Researcher: The target is transcription elongation factor GreA from Acinetobacter baumannii: MQRYPMTPEGKIALEKELQHLKTVERPRITQAIAEAREHGDLKENAEYHAAREQQGFCEGRIQDIEGKLGTAQVIAVKDLEQNGRVVFGVTVTIENLDTEERNTYKIVGDDEADFKINKISVNSPIALGLLGKKEGDEVKITTPQGEVEYEVVSVEYL

The starting nanobody, numbered sequentially along its chain, is: EVQLVESGGGLVQPGGSLRLSCAASGFTFGSNYWIGWVRRAPGKGEELVARIYPGDGGTSYADSVKGRFTISADISKNTAYLQMNSLRVEDTAVYYCARVRFNLNEEDWAYDYWGQGTLVTVSS

Here is the predicted structure of the unmutated complex.
Amino acid sequence: MQRYPMTPEGKIALEKELQHLKTVERPRITQAIAEAREHGDLKENAEYHAAREQQGFCEGRIQDIEGKLGTAQVIAVKDLEQNGRVVFGVTVTIENLDTEERNTYKIVGDDEADFKINKISVNSPIALGLLGKKEGDEVKITTPQGEVEYEVVSVEYL
Amino acid sequence: EVQLVESGGGLVQPGGSLRLSCAASGFTFGSNYWIGWVRRAPGKGEELVARIYPGDGGTSYADSVKGRFTISADISKNTAYLQMNSLRVEDTAVYYCARVRFNLNEEDWAYDYWGQGTLVTVSS
């Protein structure tokens, strides 16, 4: 069975977004389409075509969120076994073995990722390479610039 | 609605090249989705031959195509590409563009959405 892992906070955020899309965005776009149609020639009506494109993205996002919520696997960090293994929901610190730079990331669901606040998707290349590793393990991750080696420095349950 | 539309298939001789395109609508190539090319040959199952994570440009290839195929993405055009060089008869298949993700529970790649496919025939 396919499941979409997410944090409890991530589920709440998706539910709020879904409600907003269904109750605010979808009606607004439907109205914009209707108004554009009243302005004449649909084939050359830039307003109509823009609104139809917005409709496509709105319906696509609704489709995405409904699918994810329907098969959600909600994983709270407080429920994790604290055994030093990198799994969904942990906060991991890694060291680039070539540059010695350290980075700390929380591994979260796809819709919760935000690199600016050090949250990476569990599906990202770096997270996939880290899953299952323990403190002290080395991991090789292929990037567009080449293969990069990291060491898992610490695993925290924050 | 999420849609993936492939193009660029055709008949080519062994050793030749083709470039496949995949236009996406209903979602954008965000930093958090893998886009992949899956092929089906007669009598064979699905093979995920290439995938890309457009946000950081990470790529991966099946051993059967390494060094011959290159996947790329143009986020501004919401389009992915598969450059296929040094084609072999064994590469004959219907090629599908897919949005893919790693299924942690099954430890394997799963497919969220598929395109209609484009036929590539490699024959003398």

Modeller: All structures and mutation effects here are inferred from computational predictions rather than measured.

Researcher: What does F102L do in the binder's CDR3?

Modeller: Predicted binding is essentially unchanged, so F102 stays. Leucine, like phenylalanine, rests against target L128 and hydrogen bonds through its backbone to target N123. This hydrophobic contact apparently does not require a ring.

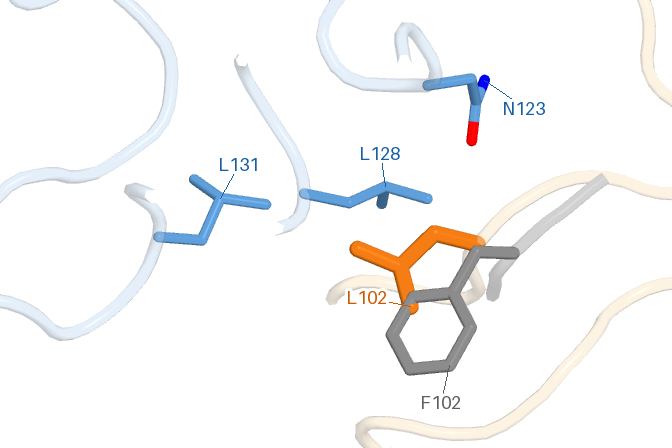
F102L near target N123, L128 and L131, with the old side chain gray, the new one orange and target residues blue. Dashes in these pictures mark polar contacts in a single prediction; a bond that most other predictions lack is treated as absent in the text.

Researcher: And L104V, in the same loop?

Modeller: That variant is predicted to bind more weakly. Leucine packs against target V122, whereas valine only grazes V122 and L131, probably because it is too short to fill this hydrophobic patch.

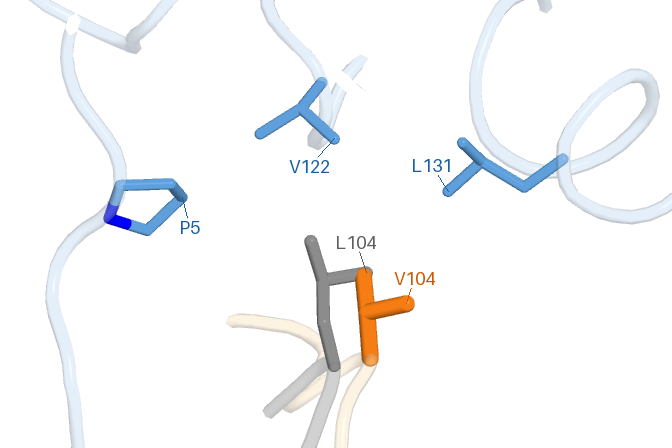
L104V with target P5, V122 and L131.

Researcher: What about E106D, also in CDR3?

Modeller: It is computed to be strongly unfavorable. Glutamate hydrogen bonds to the backbone of target M1. The shorter aspartate may not reach, but this variant has no reliable pose to confirm that.

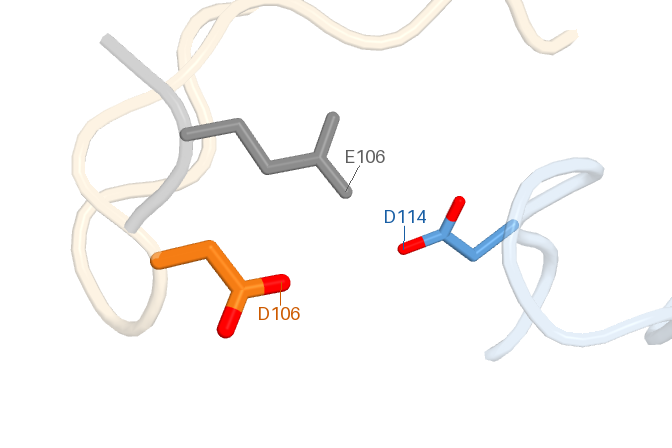
E106D with target D114, the old binder superimposed on the new pose.

Researcher: How does Y113N fare, at the end of CDR3?

Modeller: It comes out neutral in the prediction and is not kept. Tyrosine lies against target Q63 and hydrogen bonds to target D64, while asparagine just brushes Q63. A new salt bridge between binder R101 and target D110 may help offset the loss.

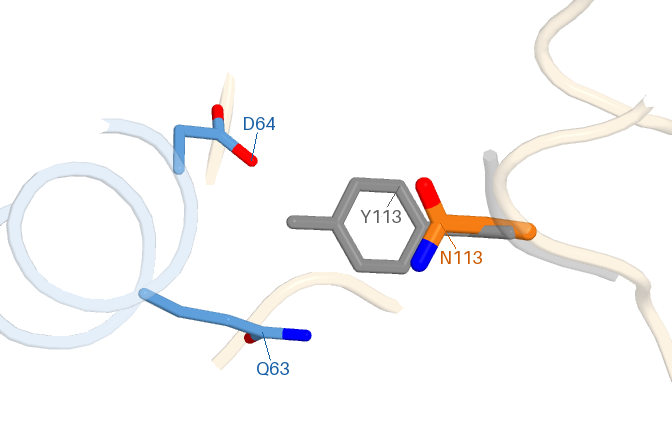
Y113N beside target Q63 and D64.

Researcher: What happens with Y53H in CDR2?

Modeller: Much weaker binding is predicted. Tyrosine sits against target S124 and P125, and aromatic rings often pair well with proline. The smaller, more polar histidine may cover that surface poorly, though its placement is uncertain.

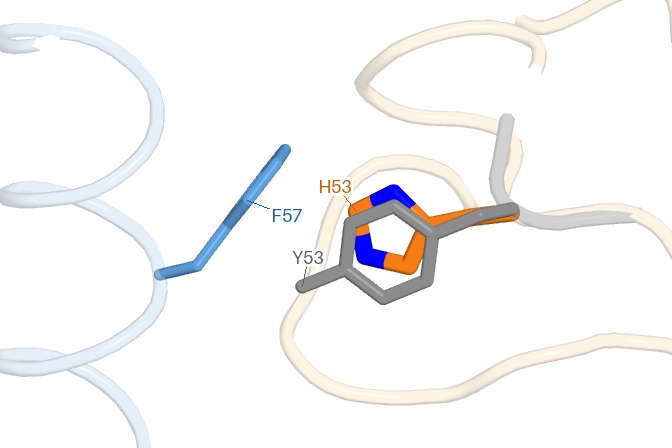
Y53H with target F57, the old binder overlaid on the new pose.

Researcher: And Y111R in CDR3?

Modeller: This mutation is computed to be favorable, and the variant becomes the template, the design that further mutations build on. Tyrosine only skims target Q2, and arginine has no consistent target contact, so the contacts do not explain the gain.

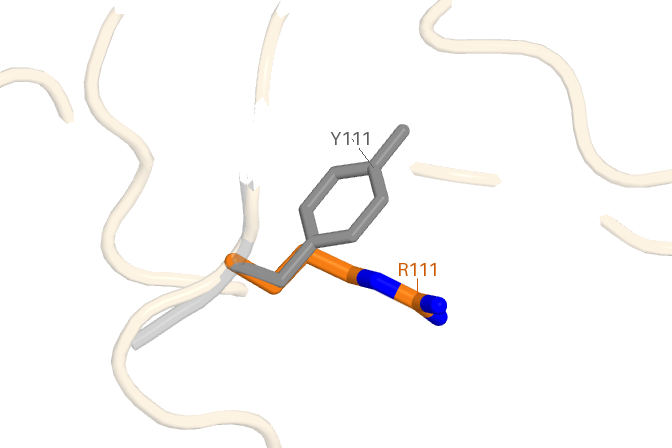
Y111R, with no target residue close enough to draw.

Researcher: What does D56E in CDR2 do on that template?

Modeller: The variant is predicted to bind far more weakly and is set aside. Aspartate rests on target P125. Glutamate keeps the charge and adds length, but without a dependable pose the cause is unclear.

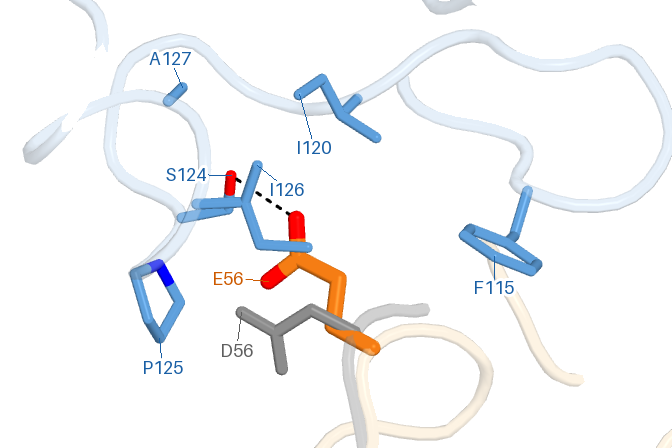
D56E with target residues including S124, P125 and I126, the old binder superimposed on the new pose.

Researcher: How about W109L in CDR3?

Modeller: It is computed to be slightly unfavorable. Both side chains meet target L128, though leucine offers less hydrophobic surface. Contacts also shift elsewhere, with binder Y33 losing its hydrogen bond to target D64, so the cost may be indirect.

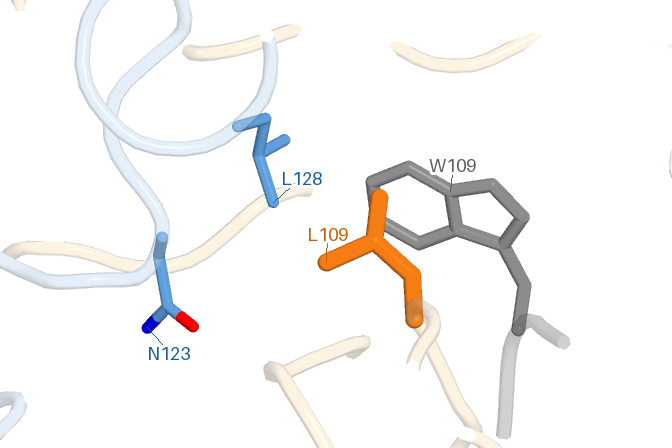
W109L near target N123 and L128.

Researcher: And F102Y?

Modeller: There is no appreciable predicted change, and phenylalanine stays. Tyrosine preserves the backbone hydrogen bond to target N123 and the packing against L128. Its hydroxyl seems to add nothing.

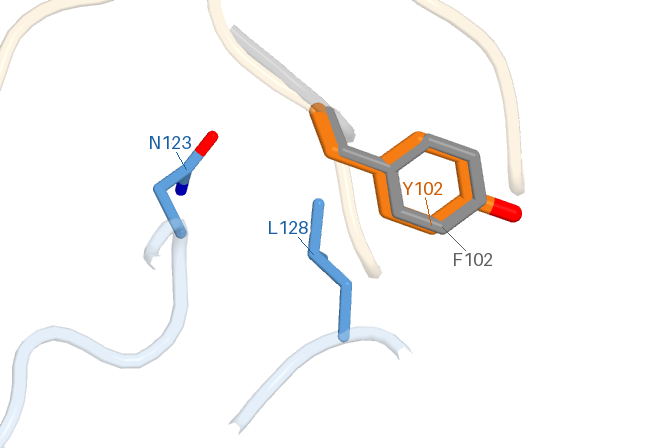
F102Y beside target N123 and L128.

Researcher: What about its neighbor, with N103D?

Modeller: This variant is predicted to bind slightly more tightly and becomes the template. Both residues lie against target Q2, while binder R101 loses its contact with that residue. The added negative charge might help, but no new interaction accounts for the gain.

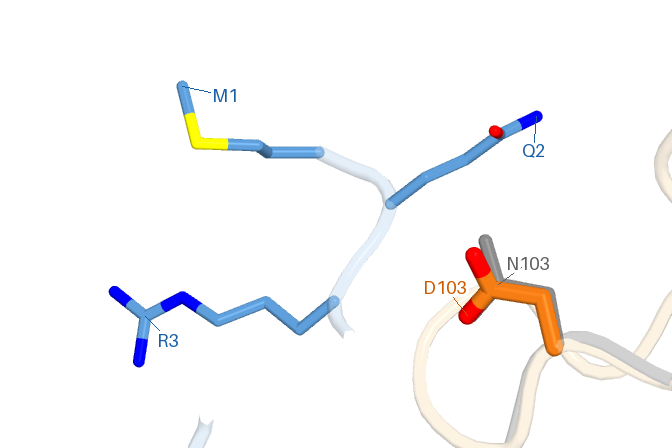
N103D with target M1, Q2 and R3.

Researcher: What does D56E do with N103D in place?

Modeller: Here it is computed to be slightly favorable, and it joins the template. Aspartate now only grazes target P125 and P144; glutamate brushes those and S124. Binder R111 gains a backbone hydrogen bond to target Q2, and binder Y113 regains packing against target Q63, which may contribute. Only N103D separates this variant from the earlier D56E variant, so the predicted effect depends heavily on context.

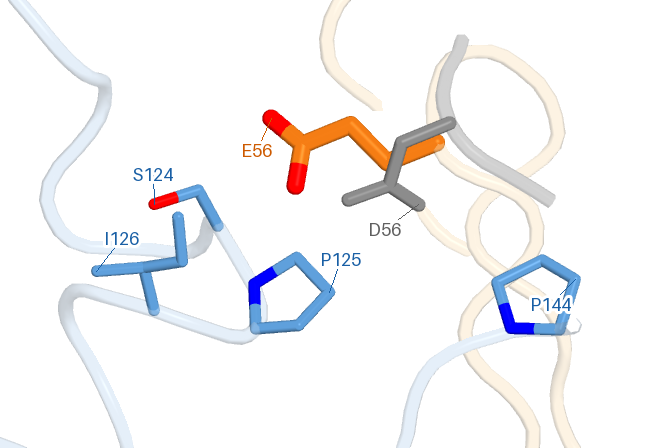
D56E near target S124, P125, I126 and P144.

Researcher: How does R101W fare in CDR3?

Modeller: Weaker binding is predicted. Arginine hydrogen bonds to the backbone of target R3 and lies against Y4. Tryptophan trades both for contact with target Q2, suggesting that a flexible hydrogen bond donor suits the target's N-terminal segment better than a bulky ring.

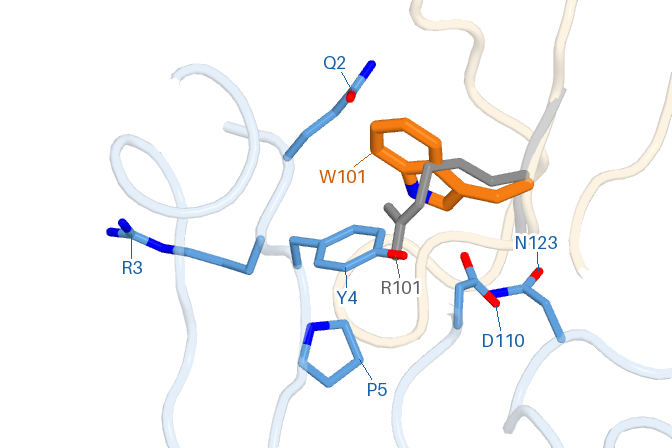
R101W with target residues including Q2, R3 and Y4.

Researcher: And A110F in the same loop?

Modeller: The computed effect is negligible, so alanine stays. Either residue contacts target Q2. Among other shifts, binder R101 gains a salt bridge to target D110 but loses its hydrogen bond to target R3, so gains and losses may cancel.

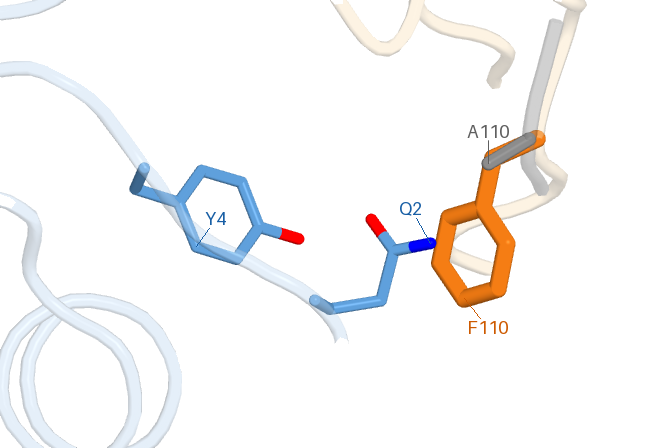
A110F beside target Q2 and Y4.

Researcher: What does F102I do?

Modeller: It is computed to be highly unfavorable. The backbone hydrogen bond to target N123 survives, but the packing against L128 disappears. Phenylalanine, leucine and tyrosine all maintain that packing, so isoleucine's branch next to the backbone probably gives it an unsuitable shape.

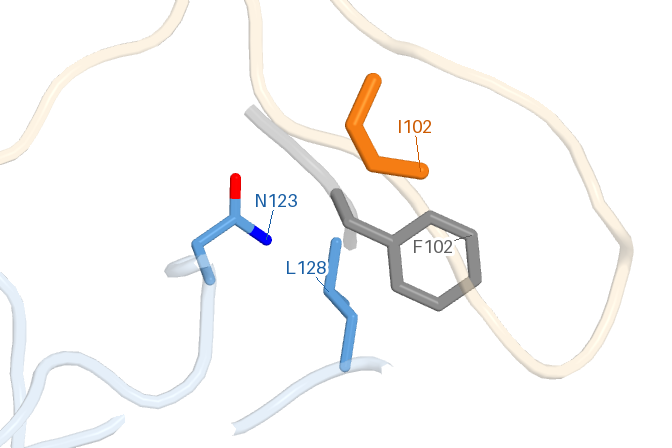
F102I near target N123 and L128.

Researcher: What about G58I in CDR2?

Modeller: The variant is predicted to bind more tightly and becomes the template. Glycine hardly reaches target P125, whereas isoleucine nestles against P125, T142, T143 and P144. Binder E56 also settles against both prolines. The new side chain plausibly buries nonpolar surface that glycine leaves exposed.

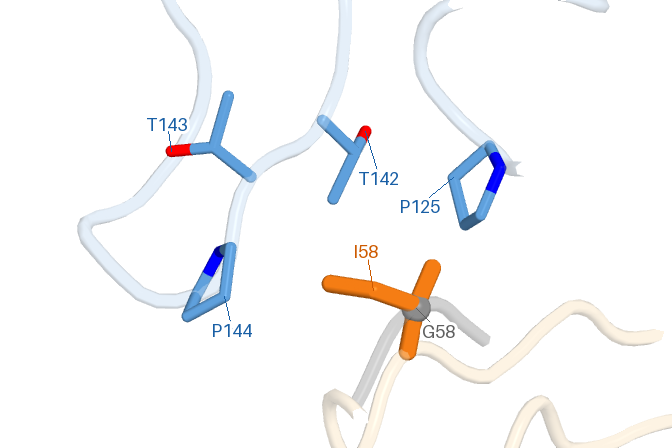
G58I with target P125, T142, T143 and P144.

Researcher: And E56L, close by?

Modeller: Predicted binding is much weaker. Glutamate lies against target P125 and P144, while the leucine variant cannot be placed with confidence. A polar tip may matter here, although the mixed D56E results show that charge alone is not enough.

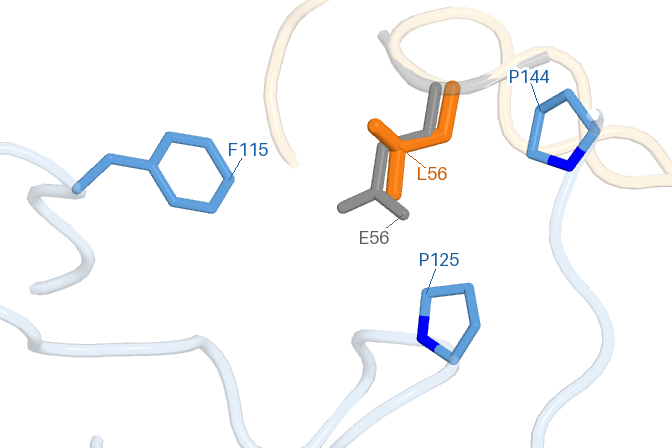
E56L with target F115, P125 and P144.

Researcher: What happens with Y113H in CDR3?

Modeller: That mutation is computed to be unfavorable. Histidine loses tyrosine's hydrogen bond to target D64 and only skims Q63. Asparagine does likewise at no cost on the starting design, and both variants gain the salt bridge from binder R101 to target D110. These contacts do not explain the difference, which could reflect the side chain or the changed template.

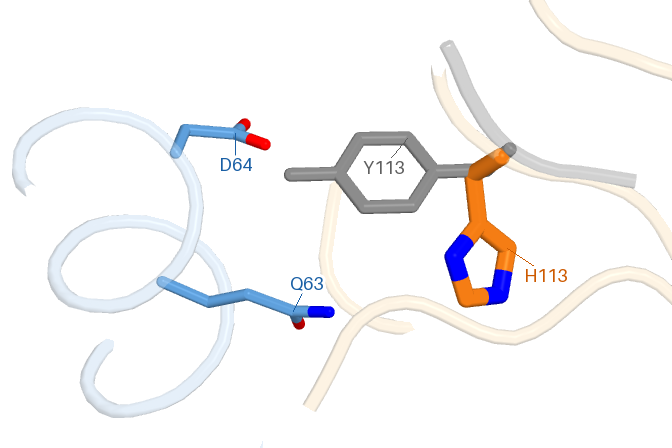
Y113H beside target Q63 and D64.

Researcher: Which design is best overall?

Modeller: The one carrying D56E, G58I, N103D and Y111R. It has a confidently modelled interface and is predicted to bind far more tightly than the start. Its sequence is: EVQLVESGGGLVQPGGSLRLSCAASGFTFGSNYWIGWVRRAPGKGEELVARIYPGEGITSYADSVKGRFTISADISKNTAYLQMNSLRVEDTAVYYCARVRFDLNEEDWARDYWGQGTLVTVSS

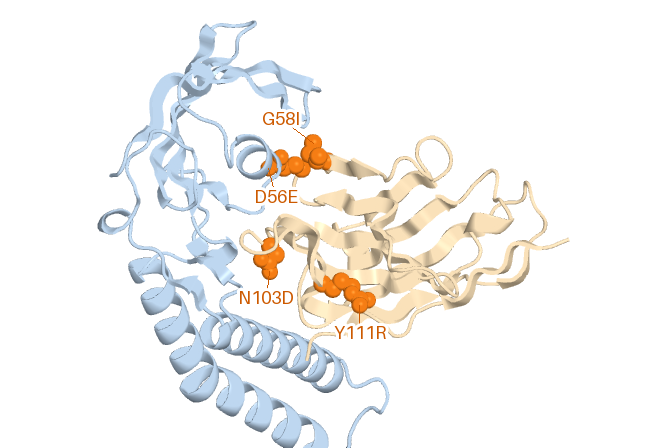
The whole final complex, with the target pale blue, the binder pale orange and side chains that differ from the start as orange spheres.

Researcher: What does this target want from a binder?

Modeller: The predictions favor close packing around target P125, L128 and V122. On the binder, that means tyrosine at 53, isoleucine at 58, leucine at 104 and, more mildly, tryptophan at 109. Position 102 accepts phenylalanine, tyrosine or leucine.

At the binder's polar contacts, they favor arginine at 101 for the backbone of target R3, and keeping tyrosine at 113 for target Q63 and D64. Binder R111 and, slightly, D103 help for unclear reasons, while E56 helps a little in the presence of D103.

The predictions argue against shortening binder L104 or E106, and against histidine at 53 or 113, leucine at 56, tryptophan at 101 and isoleucine at 102. Even a chemically similar replacement can carry a large predicted cost.